The target is the LPS assembly lipoprotein LptE from Azospirillum, possibly a single domain of it: MYGNLGANSIGTAELQQVEIGGIKDRYGQKLRNLLIDRFYADGRPAAPRYRLETVLTASEQKLSLQKDATATRAQLVVNAPYQLIDAATGAILFQANARSYISYNVLEQQYGALVTVENAYDRAILEISNEITTRVAAQLGRKL

The starting binder is a nanobody (VHH): EVQLVESGGGLVQAGGSLRLSCVASGIIVGKATLAWYRQPPGNERDWVATIRKDLIWYADSVKGRFTVSRDNAKNTLYLQMNSLEPEDTATYYCWDNDNKIWGQGTLVTVSS

Here is the predicted structure of the unmutated complex.
């Protein structure tokens, strides 16, 4: 199925003109890889007209420990502010923040807690990649 | 050991200005990814702004009113807050994203 020529096709073509900047750390690399997969659906980036610069910030906050020793919950809060930049001029075309909250349990087995934290990060990063892709595609489609 | 110490909070009237400082030790402010967050009374901590190298990102609620800057010689991050509104009332925190360290916070109260 090729080339929907509607808004989706226009946004997809413009996404290939976006160079995706490096994002620090292991989860930053995961986010960047997801963005690459989405922005370059046919697998070949064009000469970039735009640059996407994103910062991944995340914090883990324990929510509570009940007095009766029931399971402790935690929250992963992820903010990924991003800027779409004109590659030729350096001007910021627009800026926004992608945000995800994931709650999880921490009092099960020690190994279960580690897997739960990794799963929380993976879920947050997936949500953030979808949000960034959708918003950038919408902004670039609006240029027309 | 990374430490972040915020200062400059206080009481200010609506429409006024304040400048917050975050003095860092154990990191180089010019090379770090740093952020400002705020926690309004009874609410969760909200992102305000992030700086990395020459790039600065702002939350929509503060764009045009708040400015982040730094002084590398003093190893200090600043938040200049102009045109303050009562909804800007919060404890403001400096965050080191690389080391996952919060400062202690500084209280800003904006009165009508």
């Amino acid at each position: 199925m090729y080339g929907n020529l509607g808004a989706n096709s226009i946004g997809t073509a413009e996404l290939q003109q976006v160079e995706i900047g490096g994002i620090k750390d292991r989860y930053g690399q995961k986010l960047r890889n997801l963005l690459i997969d989405r922005f370059y659906a046919d697998g070949r980036p064009a000469a970039p007209r735009y640059r996407l610069e994103t910062v991944l910030t995340a914090s883990e906050q324990k929510l509570s420990l009940q007095k009766d020793a029931t399971a402790t919950r935690a929250q992963l809060v992820v903010n990924a502010p991003y800027q779409l930049i004109d590659a030729a001029t350096g001007a910021i075309l627009f800026q926004a923040n992608a945000r995800s909250y994931i709650s999880y349990n921490v009092l099960e087995q020690q190994y279960g807690a580690l897997v739960t934290v990794e799963n929380a990060y993976d879920r947050a990063i997936l949500e953030i990649s979808n949000e960034i892709t959708t918003r950038v595609a919408a902004q670039l489609g609006r240029k027309l | 050991e990374v430490q972040l110490v915020e200062s400059g909070g206080g009481l200010v009237q609506a429409g006024g200005s304040l400048r917050l400082s975050c003095v860092a030790s154990g990191i180089i402010v010019g090379k770090a990814t740093l952020a400002w967050y705020r926690q309004p009374p009874g609410n969760e901590r909200d992102w305000v702004a992030t700086i990395r190298k020459d790039l600065i990102w702002y939350a929509d609620s503060v764009k045009g009113r708040f400015t982040v800057s730094r002084d590398n010689a003093k190893n200090t991050l600043y938040l200049q807050m102009n045109s303050l509104e009562p909804e800007d009332t919060a404890t403001y925190y400096c965050w080191d994203n690389d080391n996952k360290i919060w400062g202690q916070g500084t209280l800003v109260t904006v009165s009508s």

The site lies mostly on LptE's β-strands, around E53 to T57, N79 to Q83, Q95 and N97, with K24 on a nearby loop. The nanobody meets it with framework residues Y37 and W47, much of CDR2, and N97 and D98 of CDR3. Numbering runs sequentially along each chain and follows no antibody scheme. However reasonable they look, all the structures and binding effects here are computed, and none is measured.

The first mutant combines A to E at position 32 in CDR1 with L to Y at position 55 in CDR2, and predicted affinity rises. The leucine rested against target E53; tyrosine keeps that contact, reaches I85 and hydrogen-bonds to R51. Position 32 has no stable contact either way, so the tyrosine is the likelier cause, though the two are not separated. Both substitutions enter the running best.

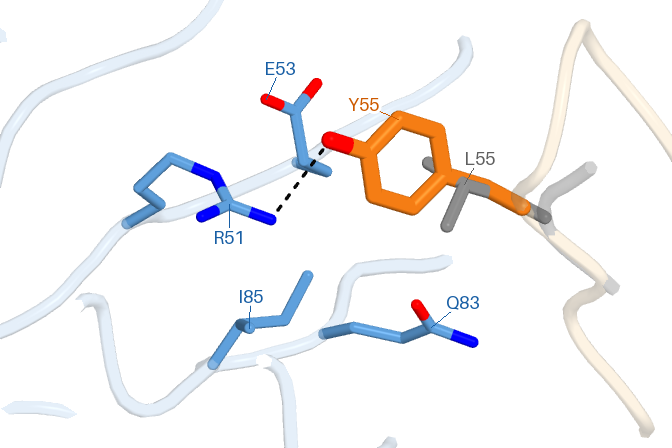
L to Y at position 55, with the old side chain gray, the new one orange, and target R51, E53, Q83 and I85 blue. These views use one predicted model apiece and draw its polar contacts as dashes; the text goes by what most predictions agree on, which may be fewer bonds.

With Y to W at position 55, the binder underperforms in silico. The indole lies against target E53 and Q83 but gives up R51 and I85. Next door, binder I56 and W57 lose their hydrogen bonds to the target, suggesting that the bigger ring unsettles this stretch of CDR2.

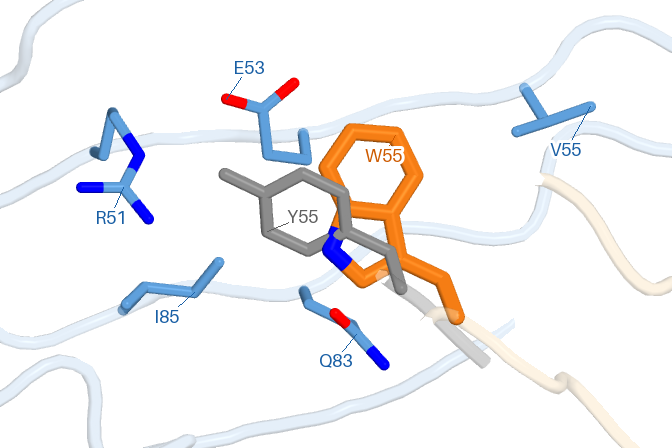
Y to W at position 55, among target R51, E53, V55, Q83 and I85.

R to A at position 52 in CDR2 raises predicted affinity and is carried forward. The arginine originally formed a salt bridge with target E53, but by now it only grazes G22. Alanine just brushes target V55, while binder W57, W95 and N97 gain contacts with target T54, S59 and the A58 backbone, respectively. Removing a long, underused side chain probably lets the surfaces settle closer.

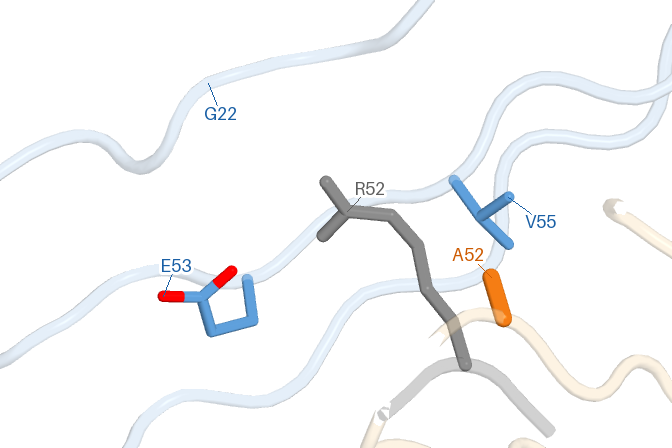
R to A at position 52, near target G22, E53 and V55.

K to T at position 31 in CDR1 leaves predicted affinity about level, so lysine stays. The hydrogen bond to target K24 comes from the binder's backbone, which either residue can supply.

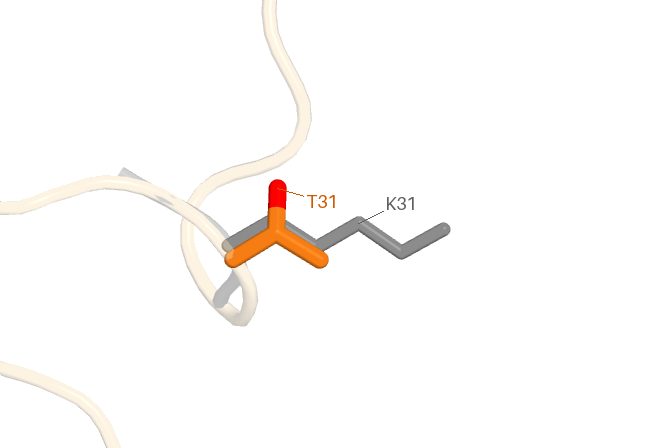
K to T at position 31, with no target residue near enough to draw.

Predicted affinity falls with Y to R at position 58 in CDR2. The tyrosine's backbone hydrogen-bonds to target Q95, whereas arginine holds no lasting contact. The ring may help position the main chain for that bond.

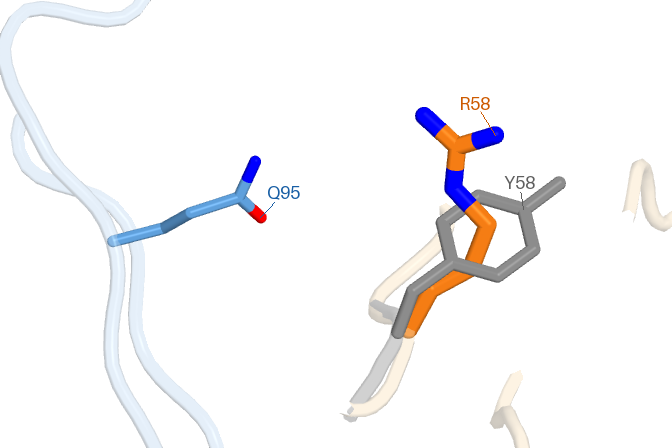
Y to R at position 58, beside target Q95.

Pairing T to D at position 50 with I to A at position 56, both in CDR2, makes predicted affinity fall steeply. In the running best, T50 sits against target V55 and the I56 backbone bonds to target Q83. The mutant cannot be placed reliably on LptE, and this pair alone does not show which substitution is responsible.

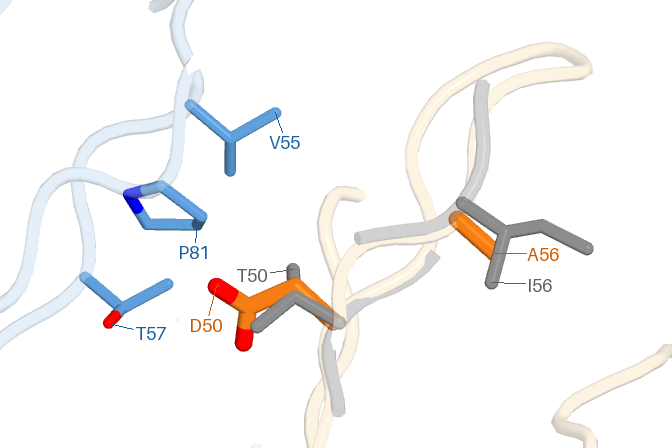
T to D at position 50 and I to A at position 56, with target V55, T57 and P81.

A mutant carrying E to D at position 32 and D to A at position 98 underperforms in silico. Binder E32 only skims target K24, and aspartate there has no regular partner. D98, in CDR3, forms a salt bridge with that lysine, which alanine cannot. Losing it probably outweighs any relief of repulsion from target D25, although neither substitution is tested alone.

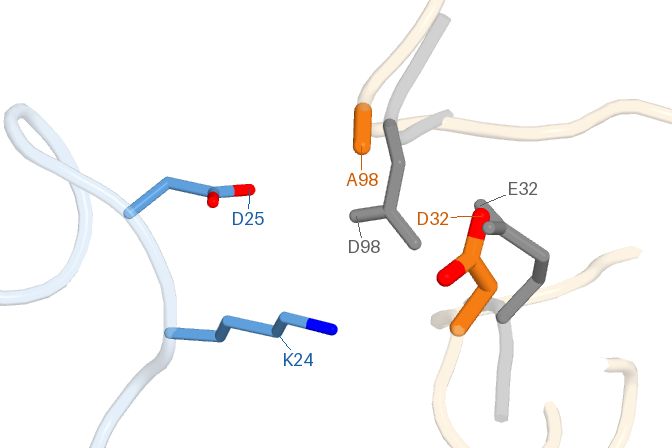
D to A at position 98 and E to D at position 32, with target K24 and D25.

A to K at position 52 together with Y to E at position 55 lowers predicted affinity sharply. Lysine, like alanine, hardly reaches target V55. Glutamate gives up the tyrosine's packing and its hydrogen bond to target R51, and brings a negative charge near E53. Binder W57 also loses hold of target E53 and T54. New contacts elsewhere, including a salt bridge from binder D46 to target R99, evidently do not compensate.

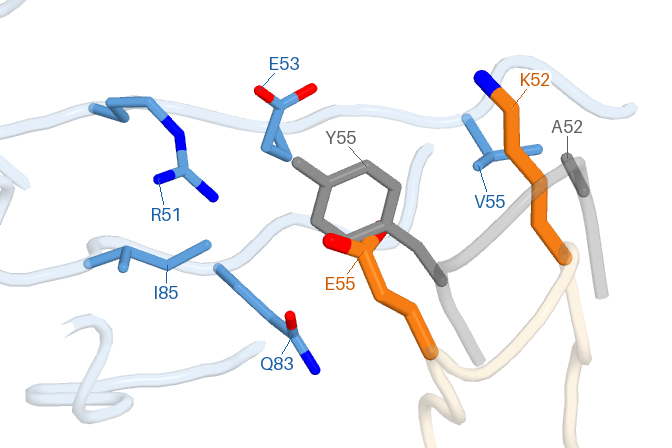
Y to E at position 55 and A to K at position 52, with target R51, E53, V55, Q83 and I85.

Combining W to H at position 57 in CDR2 with D to Y at position 98 gives a large fall in predicted affinity. W57 covers a broad target patch, including V55, P81, Y82 and Q83, and D98 pairs with target K24. No trustworthy binding mode emerges for the mutant. A smaller, more polar ring and a missing charge plausibly weaken both regions at once.

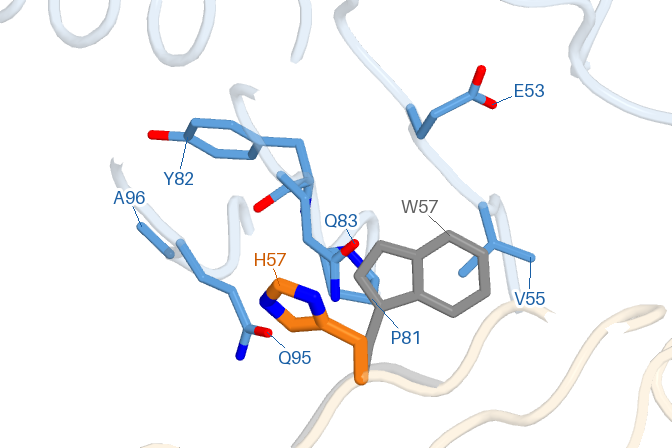
W to H at position 57, overlaid on the earlier design's pose, with target E53, V55, P81, Y82, Q83, Q95 and A96.

On its own, T to D at position 50 underperforms by a wide margin in silico. Again the binder finds no dependable placement, so this substitution suffices to explain the earlier result with alanine at 56. Threonine fits against target V55, and burying a carboxylate beside that hydrophobic side chain is likely to be costly.

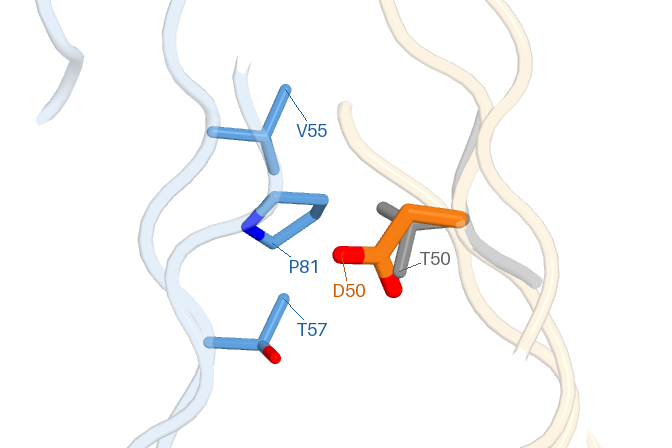
T to D at position 50, with target V55, T57 and P81.

With W to F at position 57, the mutant outperforms the running best in silico and replaces it. Phenylalanine gives up target T54 and E53, including the hydrogen bond to the E53 backbone, but keeps V55, P81, Y82 and Q83 and adds Q95. Binder A52 now sits snugly on target V55, and binder Y37 moves its hydrogen bond from target T57 to N79. The compact, nonpolar ring seems to fit well enough to repay the lost bond.

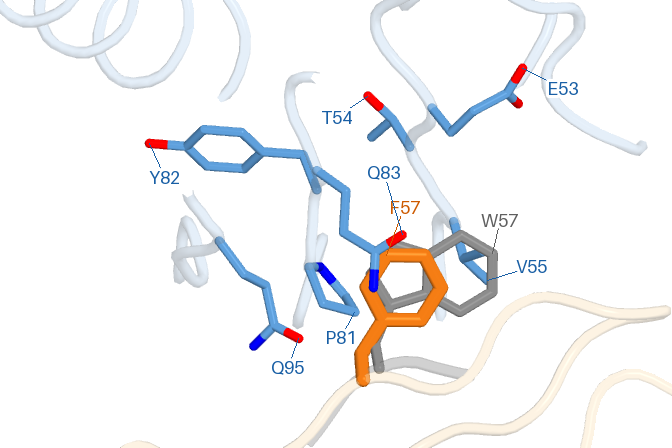
W to F at position 57, among target E53, T54, V55, P81, Y82, Q83 and Q95.

D to G at position 54 in CDR2 makes little difference to predicted affinity and is not kept. Neither residue consistently engages LptE.

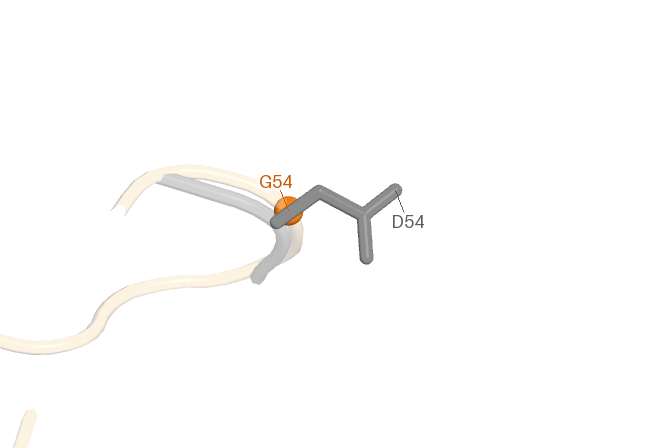
D to G at position 54, with no target residue within drawing range.

Predicted affinity holds steady with I to D at position 28 in CDR1 plus I to T at position 56. Position 28 makes no sustained contact, and threonine preserves the backbone hydrogen bond to target Q83. The running best is unchanged.

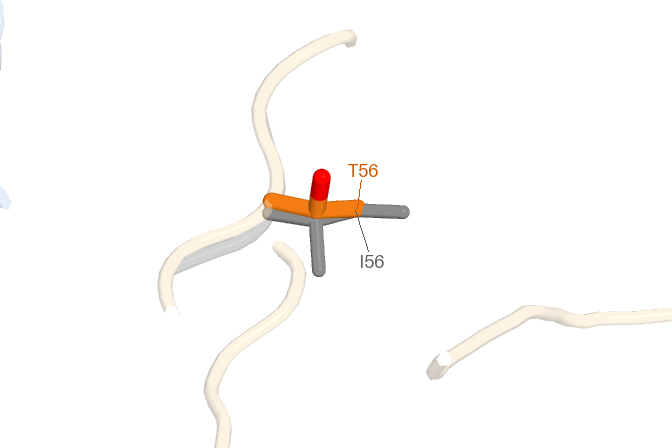
I to T at position 56, with no target residue close enough to show.

K to G at position 53 in CDR2, combined with I to T at position 56, roughly ties the running best in silico and is set aside. Position 53 has no firm partner before or after, and the bond to target Q83 survives. Binder Y37 regains a hydrogen bond to target T57 without evident benefit.

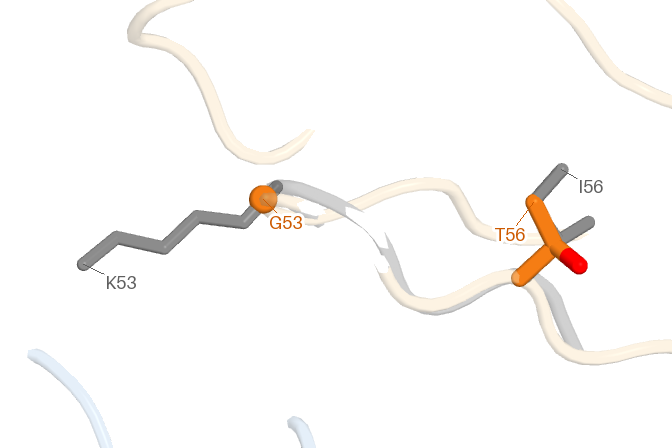
I to T at position 56 and K to G at position 53, with no target residue near enough to appear.

F to L at position 57 causes a steep fall in predicted affinity. Leucine still touches target P81, Y82, Q83 and Q95, but both it and binder A52 lose their packing against target V55. The backbone bonds from binder I56 and Y58 also disappear. A broad, flat ring appears to brace this segment in a way that leucine cannot.

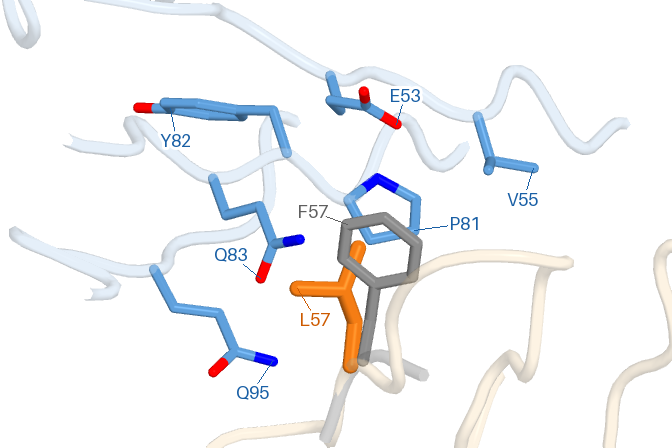
F to L at position 57, among target E53, V55, P81, Y82, Q83 and Q95.

Taken alone, I to T at position 56 leaves predicted affinity essentially unchanged, and isoleucine stays. Both β-branched residues make the same main-chain bond to target Q83, which fits the neutral results of the pairs containing this substitution.

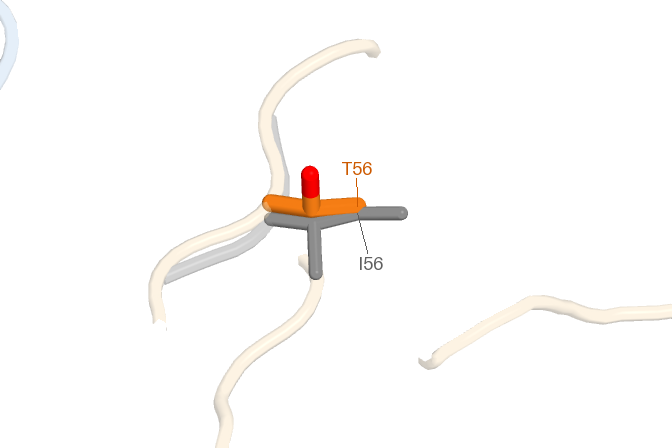
I to T at position 56, with no target residue close enough to draw.

The best design overall carries E32, A52, Y55 and F57, and far outperforms the start in silico: EVQLVESGGGLVQAGGSLRLSCVASGIIVGKETLAWYRQPPGNERDWVATIAKDYIFYADSVKGRFTVSRDNAKNTLYLQMNSLEPEDTATYYCWDNDNKIWGQGTLVTVSS

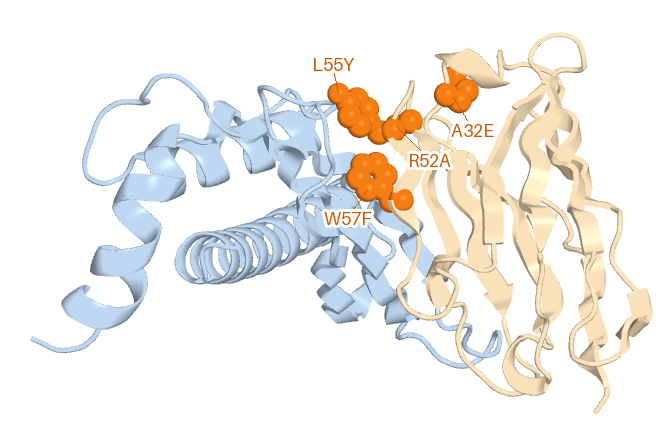
The final complex, with the target pale blue, the binder pale orange, and side chains that differ from the start as orange spheres.

Against LptE, the predictions favor a CDR2 that lies close along the strands. Binder position 57 wants an aromatic ring over target V55, P81, Y82, Q83 and Q95, with phenylalanine ahead of tryptophan and far ahead of leucine. On either side, the backbones of binder 56 and 58 bond to target Q83 and Q95; isoleucine or threonine serves at 56, and tyrosine is preferred to arginine at 58. Small, uncharged residues, T50 and A52, suit target V55, and tyrosine is the favored residue at binder 55, against target E53.

Around this core, the favored design keeps framework Y37 and W47 by target N79, CDR3 hydrogen bonds to the backbone of target L56 and A58, and an acid at position 98 facing target K24. Binder positions 28, 31, 53 and 54 tolerate the substitutions tried. The predictions argue against aspartate at 50, tryptophan at 55 and leucine at 57, and, less directly, against glutamate at 55 or losing the charge at 98.